The target was an HdeA/HdeB family protein from Acetobacter orientalis: MSFFRKLLVFSLLVAPLTTAHASEIIGQGTTRCEKFLKLTELNDQVEDTFMNWAEGYVSGLAFDRSAHGVEVDASIFLFHYSYDKEKIRQFCQRSPQSSYKDAVHHTLLELLQDQGADIGKDEQFKLH

The starting design was an 84-residue minibinder: MGIVKKLYEELKEDLKDLPKLLEEIKEYVADAETEEEFEQALKQIMVAAGYRASKNGDEKARQVLLKNYKKFKKEIKKWKKENA

In silico complex, binder last:
Amino acid sequence: MSFFRKLLVFSLLVAPLTTAHASEIIGQGTTRCEKFLKLTELNDQVEDTFMNWAEGYVSGLAFDRSAHGVEVDASIFLFHYSYDKEKIRQFCQRSPQSSYKDAVHHTLLELLQDQGADIGKDEQFKLH
Amino acid sequence: MGIVKKLYEELKEDLKDLPKLLEEIKEYVADAETEEEFEQALKQIMVAAGYRASKNGDEKARQVLLKNYKKFKKEIKKWKKENA
Repeated sequence: MSFFRKLLVFSLLVAPLTTAHASEIIGQGTTRCEKFLKLTELNDQVEDTFMNWAEGYVSGLAFDRSAHGVEVDASIFLFHYSYDKEKIRQFCQRSPQSSYKDAVHHTLLELLQDQGADIGKDEQFKLH
Repeated sequence: MGIVKKLYEELKEDLKDLPKLLEEIKEYVADAETEEEFEQALKQIMVAAGYRASKNGDEKARQVLLKNYKKFKKEIKKWKKENA
């Protein structure tokens, strides 16, 4: 089995193919949206594994924001699972060169803003 | 009546038309022995059931659980600020 075709099998063991780095993200979140759309086109089970990664990311982000005095309720993401899944897919269709992590982050911020949450002033956390 | 107990009674009223979900929640919290254990159990089951409802497209259950979860968080935060 060739290592370059097994990204899905080794979702927790992502090897970057470029000299770009400084990413603290591992696993499925590093997948470009274009590839995410291809991998999930006819496979809802694969898309659900991406959503498992998203839940972990959102939980970790909420933990980090709490340490900086900004309450982010990760449970809101869970209450809107079907909506979030659709919004992430829509983001990836509009931004195929973005990462799946970017799609999740954008979707979470949009959801929290729609819910009236105070998401703080941290530029890194804000919607771009 | 304590704040968590009040919130639980309100949730049960909102779930009167969803008897299987109501019974599931009652069973989940039944063995809590302290107010802290009861608070955590109630929060846990609302999130777990709300997540399931969202995944399954059960919009009625999702909306009821989300409404009560938001009220729960708001009122508990207010109580802790006033009593911390």

The site centred on target residues S75 to S82, including the hydrophobic L78, F79 and Y81, with the acidic E55, E71 and D73 nearby. The binder met it through helix 3 (V47, Y51, S54, K55) and helix 4 (R62, L66, Y69, K70, K73, K77). Each candidate was made from the best design so far, termed the parent. All structures and binding effects were computed, not measured, and may be mistaken.

## Candidate 1: L66Y

The L66Y candidate was predicted to bind more tightly than the parent. In helix 4, leucine had rested against target F79 and H80. Tyrosine kept those contacts, reached I76 and Q115, and hydrogen-bonded to Q115, which lost its bond to binder K70. The larger ring probably covered this surface more fully. L66Y was carried forward.

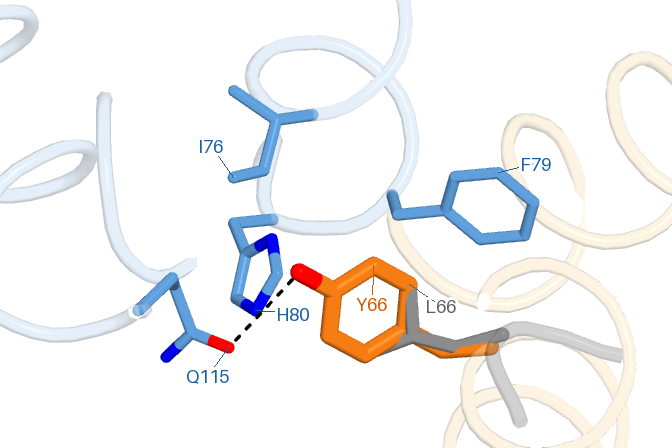
L66Y is shown with target I76, F79, H80 and Q115, with the old side chain gray, the new one orange and target residues blue. Dashes in these pictures mark polar contacts in a single prediction; the text follows the consensus of the predictions, so the two can differ.

## Candidate 2: L65Q

For L65Q, binding was expected to fall. Both side chains only grazed target F79, although binder K77 lost its salt bridge to target E71. A polar glutamine may have disturbed the packing of helix 4 within the binder. Leucine was retained.

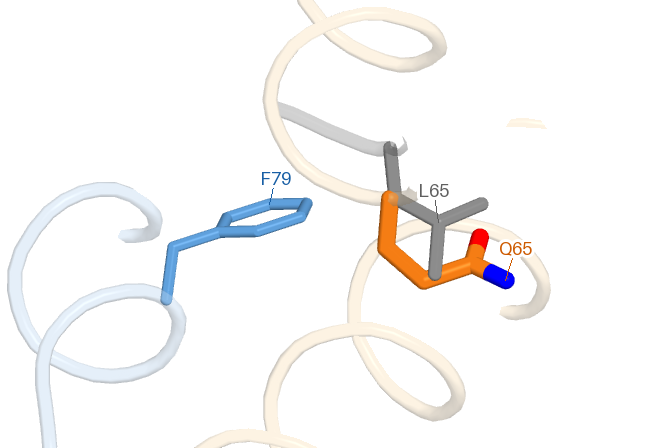
L65Q is shown beside target F79.

## Candidate 3: K70D

With K70D, the modelled hold on the target loosened greatly. Neither residue made a lasting contact from this helix 4 position, but binder Y66 lost contact with target I76, and binder Y69 with target D73. Added negative charge near the acidic D73 was plausibly repulsive. The parent stood.

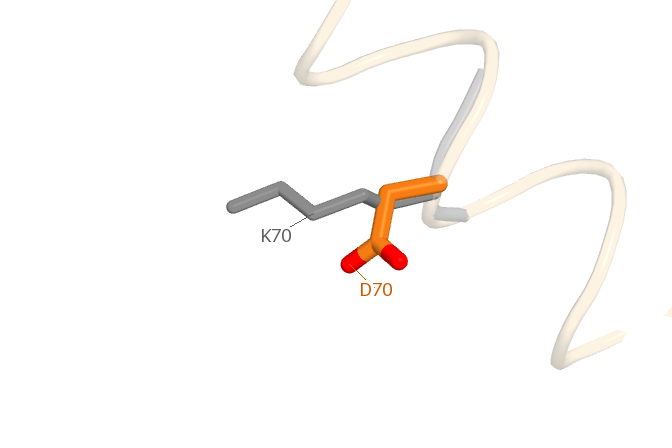
K70D is shown with the old binder laid onto the new pose and no target residue close enough to draw.

## Candidate 4: R62M

The R62M candidate was predicted to bind far more loosely than the parent. From helix 4, arginine had lain against target F79 and hydrogen-bonded to its backbone, a bond that methionine's side chain cannot donate. No reliable pose emerged, so this explanation remained tentative.

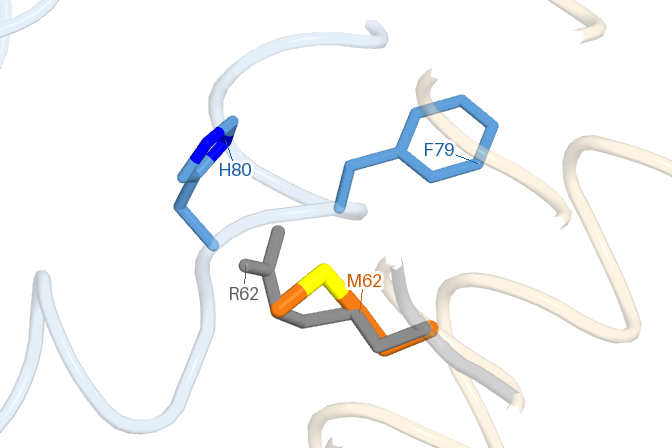
R62M is overlaid on the parent's pose beside target F79 and H80.

## Candidate 5: S54W and Y69M

For S54W with Y69M, binding was expected to fall steeply. In helix 3, S54 had hydrogen-bonded to the target backbone at F79, Y81 and S82. In helix 4, Y69 had bonded to target D73 and touched S75 and F79. Tryptophan may have been too bulky for the serine's place, but the candidate could not be positioned with confidence, and the effects could not be separated.

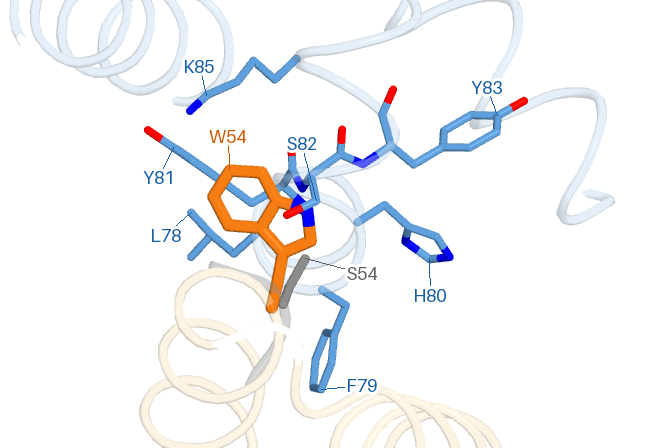
S54W is overlaid on the parent's pose among target L78 to Y83 and K85.

## Candidate 6: V47Q and Y51R

With V47Q and Y51R, both in helix 3, the predicted hold tightened. Binder Y51 had hydrogen-bonded to target E55 and packed against E55, L78 and Y81. Arginine preserved the packing, formed salt bridges with target D48 and E55, and hydrogen-bonded to N52. Glutamine lay against target L78, where valine had met S75 and F79, and binder Y69 lost its contacts with target D73.

Arginine's long stem and positive tip appeared well suited to a hydrophobic patch bordered by acids, although neither substitution was tested alone. Both were carried forward.

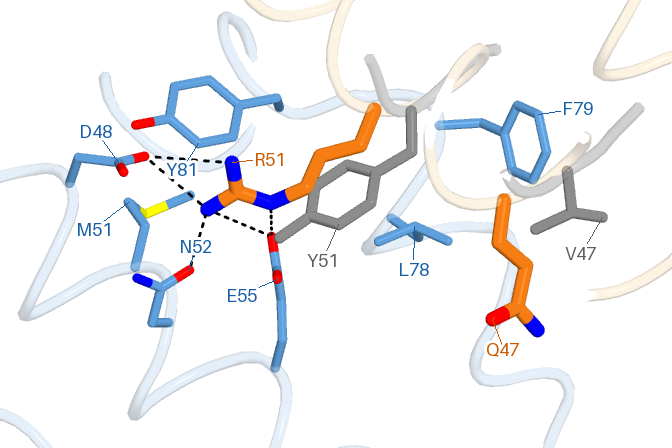
Y51R and V47Q are shown with target D48, M51, N52, E55, L78, F79 and Y81.

## Candidate 7: G50M and E59M

The candidate bearing G50M and E59M was predicted to bind much more weakly than its parent. Glycine in helix 3 had scarcely reached target F79, whereas M50 pressed against L78 and F79. In helix 4, M59 gained only a glancing contact with F79. Binder R51 lost its bonds to target D48 and N52 and its packing against E55, suggesting that added bulk displaced more useful interactions.

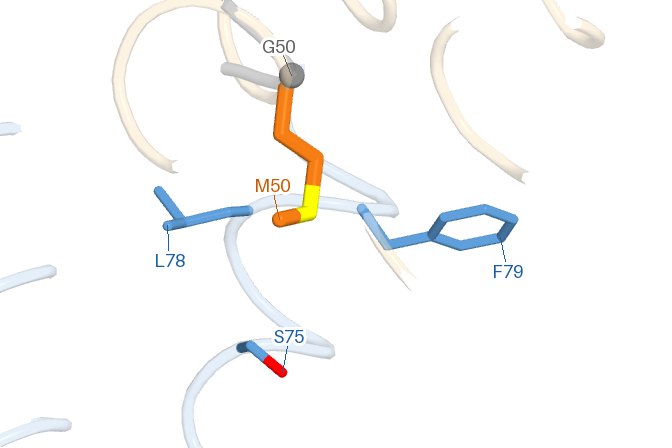
G50M is shown with target S75, L78 and F79.

## Candidate 8: E59F and R62E

For E59F with R62E, binding was expected to drop sharply. Binder position 59 made no stable contact before or after. At 62, glutamate only brushed target F79 and H80, where arginine had hydrogen-bonded, and binder R51 lost its bridge to target D48. Removing the long donor was a likely cause, though E59F may have contributed.

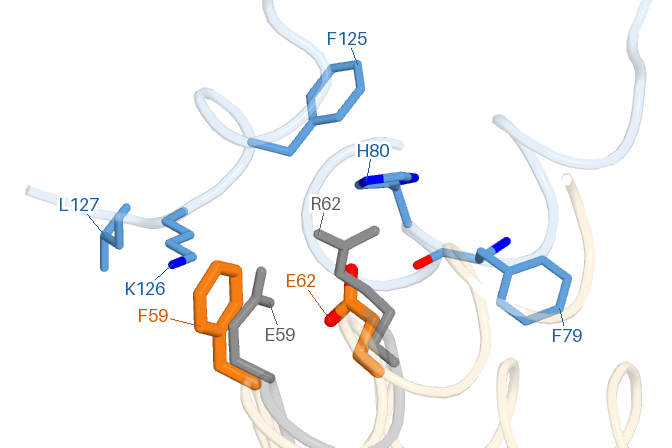
R62E and E59F are shown with target F79, H80 and F125 to L127.

## Candidate 9: R62M

With R62M, now in the parent carrying Q47 and R51, the computed hold again loosened greatly. This time a pose was obtained. Methionine still lay against target F79, but the hydrogen bonds to its backbone and to H80 were gone, as was the bridge from binder R51 to target D48. Hydrophobic contact alone seemed insufficient here.

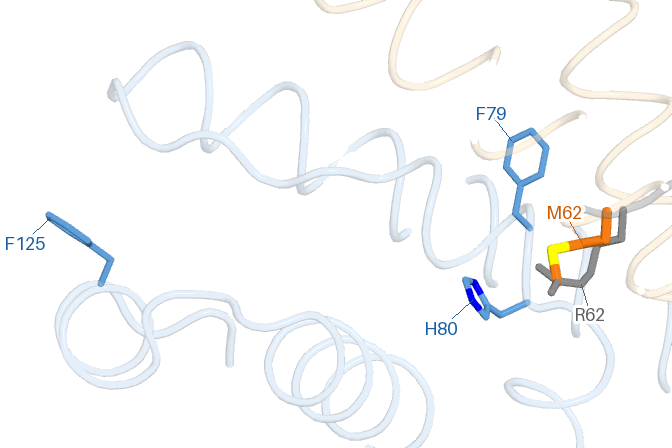
R62M is shown with target F79, H80 and F125.

## Candidate 10: Y28R

The Y28R candidate was predicted to bind more tightly than the parent. Neither residue at this helix 2 position made a persistent contact with the target, so the contacts did not explain the gain. Long-range attraction to the acidic site was one possibility. Y28R was carried forward.

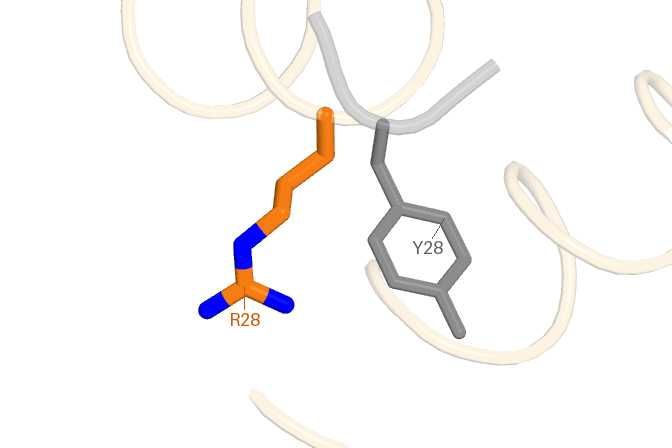
Y28R is shown with no target residue near enough to draw.

## Candidate 11: Y66N

For Y66N, binding was expected to fall markedly. Tyrosine had spanned target I76, F79 and H80, whereas asparagine reached only F79. Binder R62 also lost its bond to target H80, and binder R51 its bridge to target D48. A short polar side chain probably left this surface poorly covered, and tyrosine was kept.

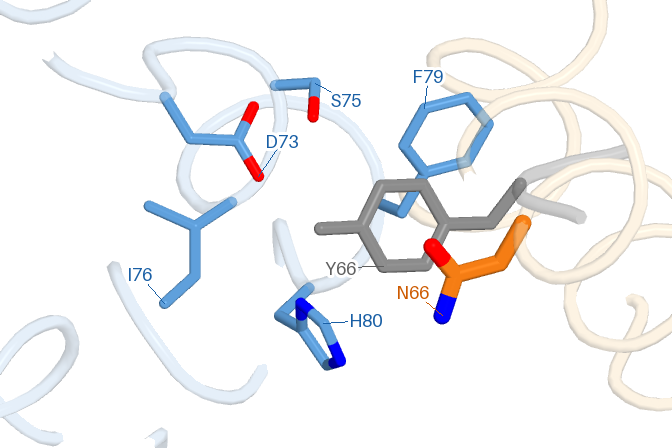
Y66N is shown with target D73, S75, I76, F79 and H80.

## Candidate 12: Y69M

With Y69M alone, the modelled hold weakened greatly. Methionine kept tyrosine's contact with target F79 but not with S75, and binder R51 parted from target D48. The rigid ring may have seated helix 4 better than a flexible chain could. The substitution was therefore unfavorable even without S54W.

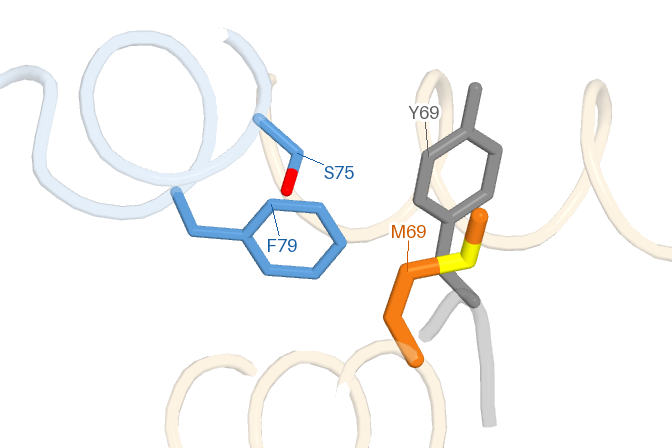
Y69M is shown with target S75 and F79.

## Candidate 13: G50A

The G50A candidate was predicted to bind far more loosely than the parent. Alanine made fuller contact with target F79, yet binder R51 lost its bonds to target D48 and N52, and binder S54 its contact with target H80. As with methionine earlier, the side chain seemed to obstruct the close approach of helix 3, even though it was only a methyl group.

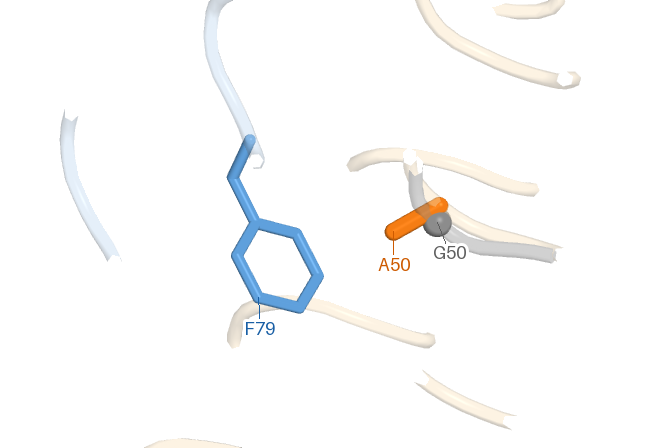
G50A is shown beside target F79.

## Candidate 14: Q47N and R62Q

For Q47N with R62Q, a large fall in binding was expected. Binder N47 still met target L78. Binder Q62 kept the hydrogen bond to the target F79 backbone but lost the packing there and the bond to H80, while binder R51 lost target D48. The backbone bond was perhaps only part of arginine's contribution, although an effect of Q47N could not be excluded.

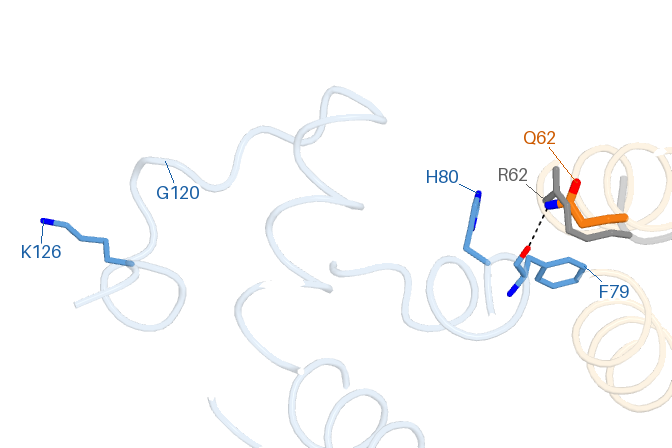
R62Q is shown with target F79, H80, G120 and K126.

## Candidate 15: G57P

With G57P, the predicted hold loosened. Neither residue engaged the target from this loop between helices 3 and 4. Nearby, binder S54 lost its bond to the target backbone at F79 and gained bonds at L78 and S82, and binder R51 lost target D48. Proline's restricted backbone may have shifted the end of helix 3.

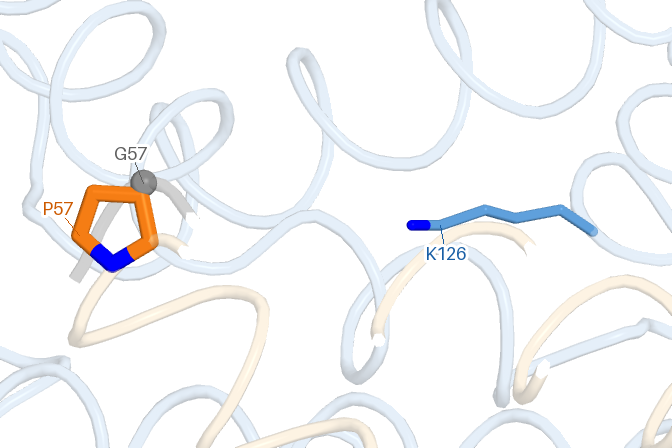
G57P is shown with target K126.

## Candidate 16: E59R

The E59R candidate was predicted to bind much more weakly than the parent. Glutamate had only skimmed target E123, and arginine found no lasting partner. Binder R62 lost its bond to the target F79 backbone, and binder R51 its bridge to target D48. The new charge may have repelled R62, a helical turn away, or the glutamate may have helped to position it.

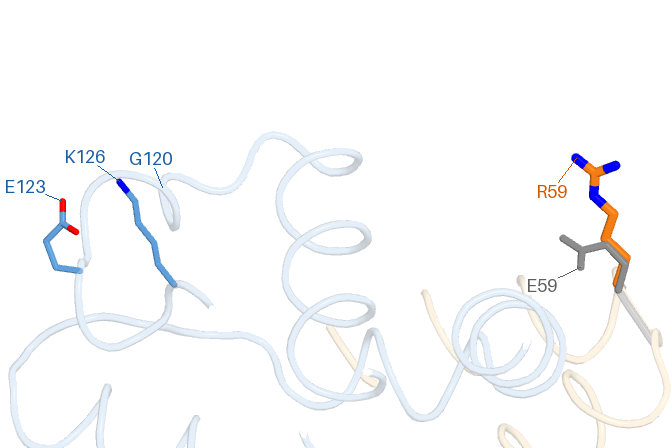
E59R is shown with target G120, E123 and K126.

## Candidate 17: K55R and R62Y

For K55R with R62Y, binding was expected to fall steeply. In helix 3, K55 had formed a salt bridge with target D48 and lain against Y81, while binder R62 had engaged target F79 and H80. No dependable pose was obtained. Earlier candidates pointed to the loss of R62, but K55R was never tested alone.

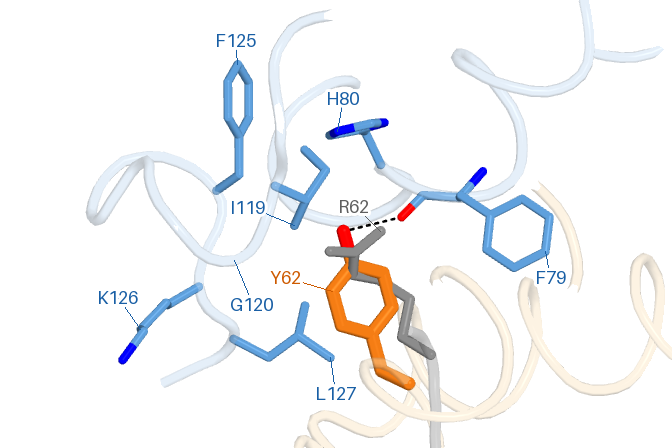
R62Y is overlaid on the parent's pose with target F79, H80, I119, G120 and F125 to L127.

## Candidate 18: K70R

With K70R, the computed hold was essentially unchanged. Both side chains lightly touched target D73. Set against K70D, this suggested that charge mattered more than shape at this peripheral position. The parent was retained.

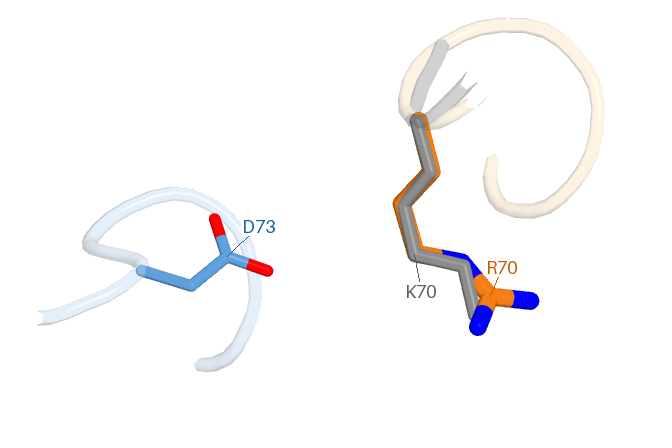
K70R is shown beside target D73.

## Candidate 19: Y66L

The Y66L candidate, which restored the starting residue, was predicted to bind far more loosely than the parent. Leucine touched target F79 but lost I76 and H80, and binder R51 again lost target D48. Together with Y66N, this implied a need for the ring's reach that hydrophobicity alone could not meet.

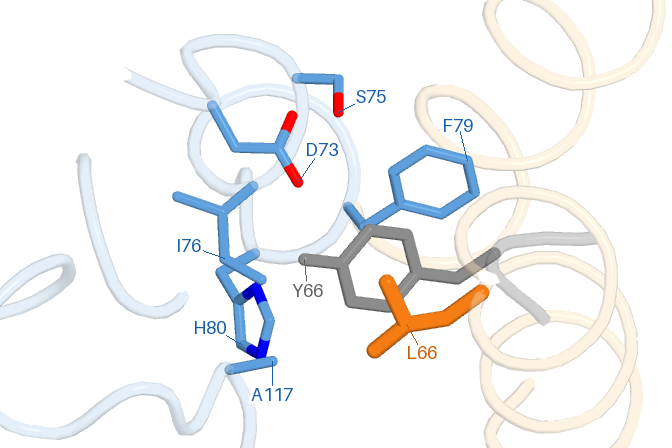
Y66L is shown with target D73, S75, I76, F79, H80 and A117.

## The resulting design

The best design was candidate 10, which combined Y28R, V47Q, Y51R and L66Y: MGIVKKLYEELKEDLKDLPKLLEEIKERVADAETEEEFEQALKQIMQAAGRRASKNGDEKARQVLYKNYKKFKKEIKKWKKENA

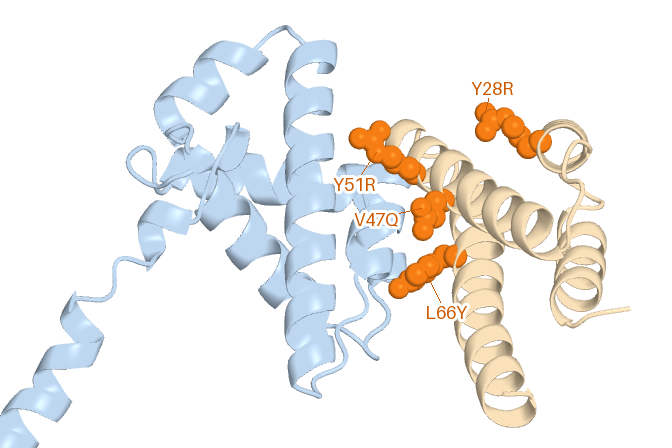
The final complex is shown with the target pale blue, the binder pale orange and the side chains that differ from the start as orange spheres.

This design was predicted to bind far better than the start, with a confidently modelled interface. The predictions favored surrounding target F79 with large side chains from binder helix 4: tyrosine at 66 to reach target I76 and H80, tyrosine at 69 to reach S75, and arginine at 62 to combine packing with hydrogen bonds. On helix 3 they favored glycine at 50 and, less certainly, a small serine at 54 bonded to the target backbone.

Around this core, the favored design set positive residues against target acids: binder R51 against D48 and E55, binder K55 against D48, and binder K73 against D73. The evidence for R51 was shared with Q47, which rested on target L78, while binder R28 helped without any direct contact.

The predictions argued against adding a side chain at binder position 50, replacing R62, removing the rings at 66 or 69, and introducing proline at 57, arginine at 59, glutamine at 65 or aspartate at 70. Many unfavorable substitutions also broke the bridge from binder R51 to target D48, even from a distance, which suggested that the favored interface depended on both helices sitting precisely together.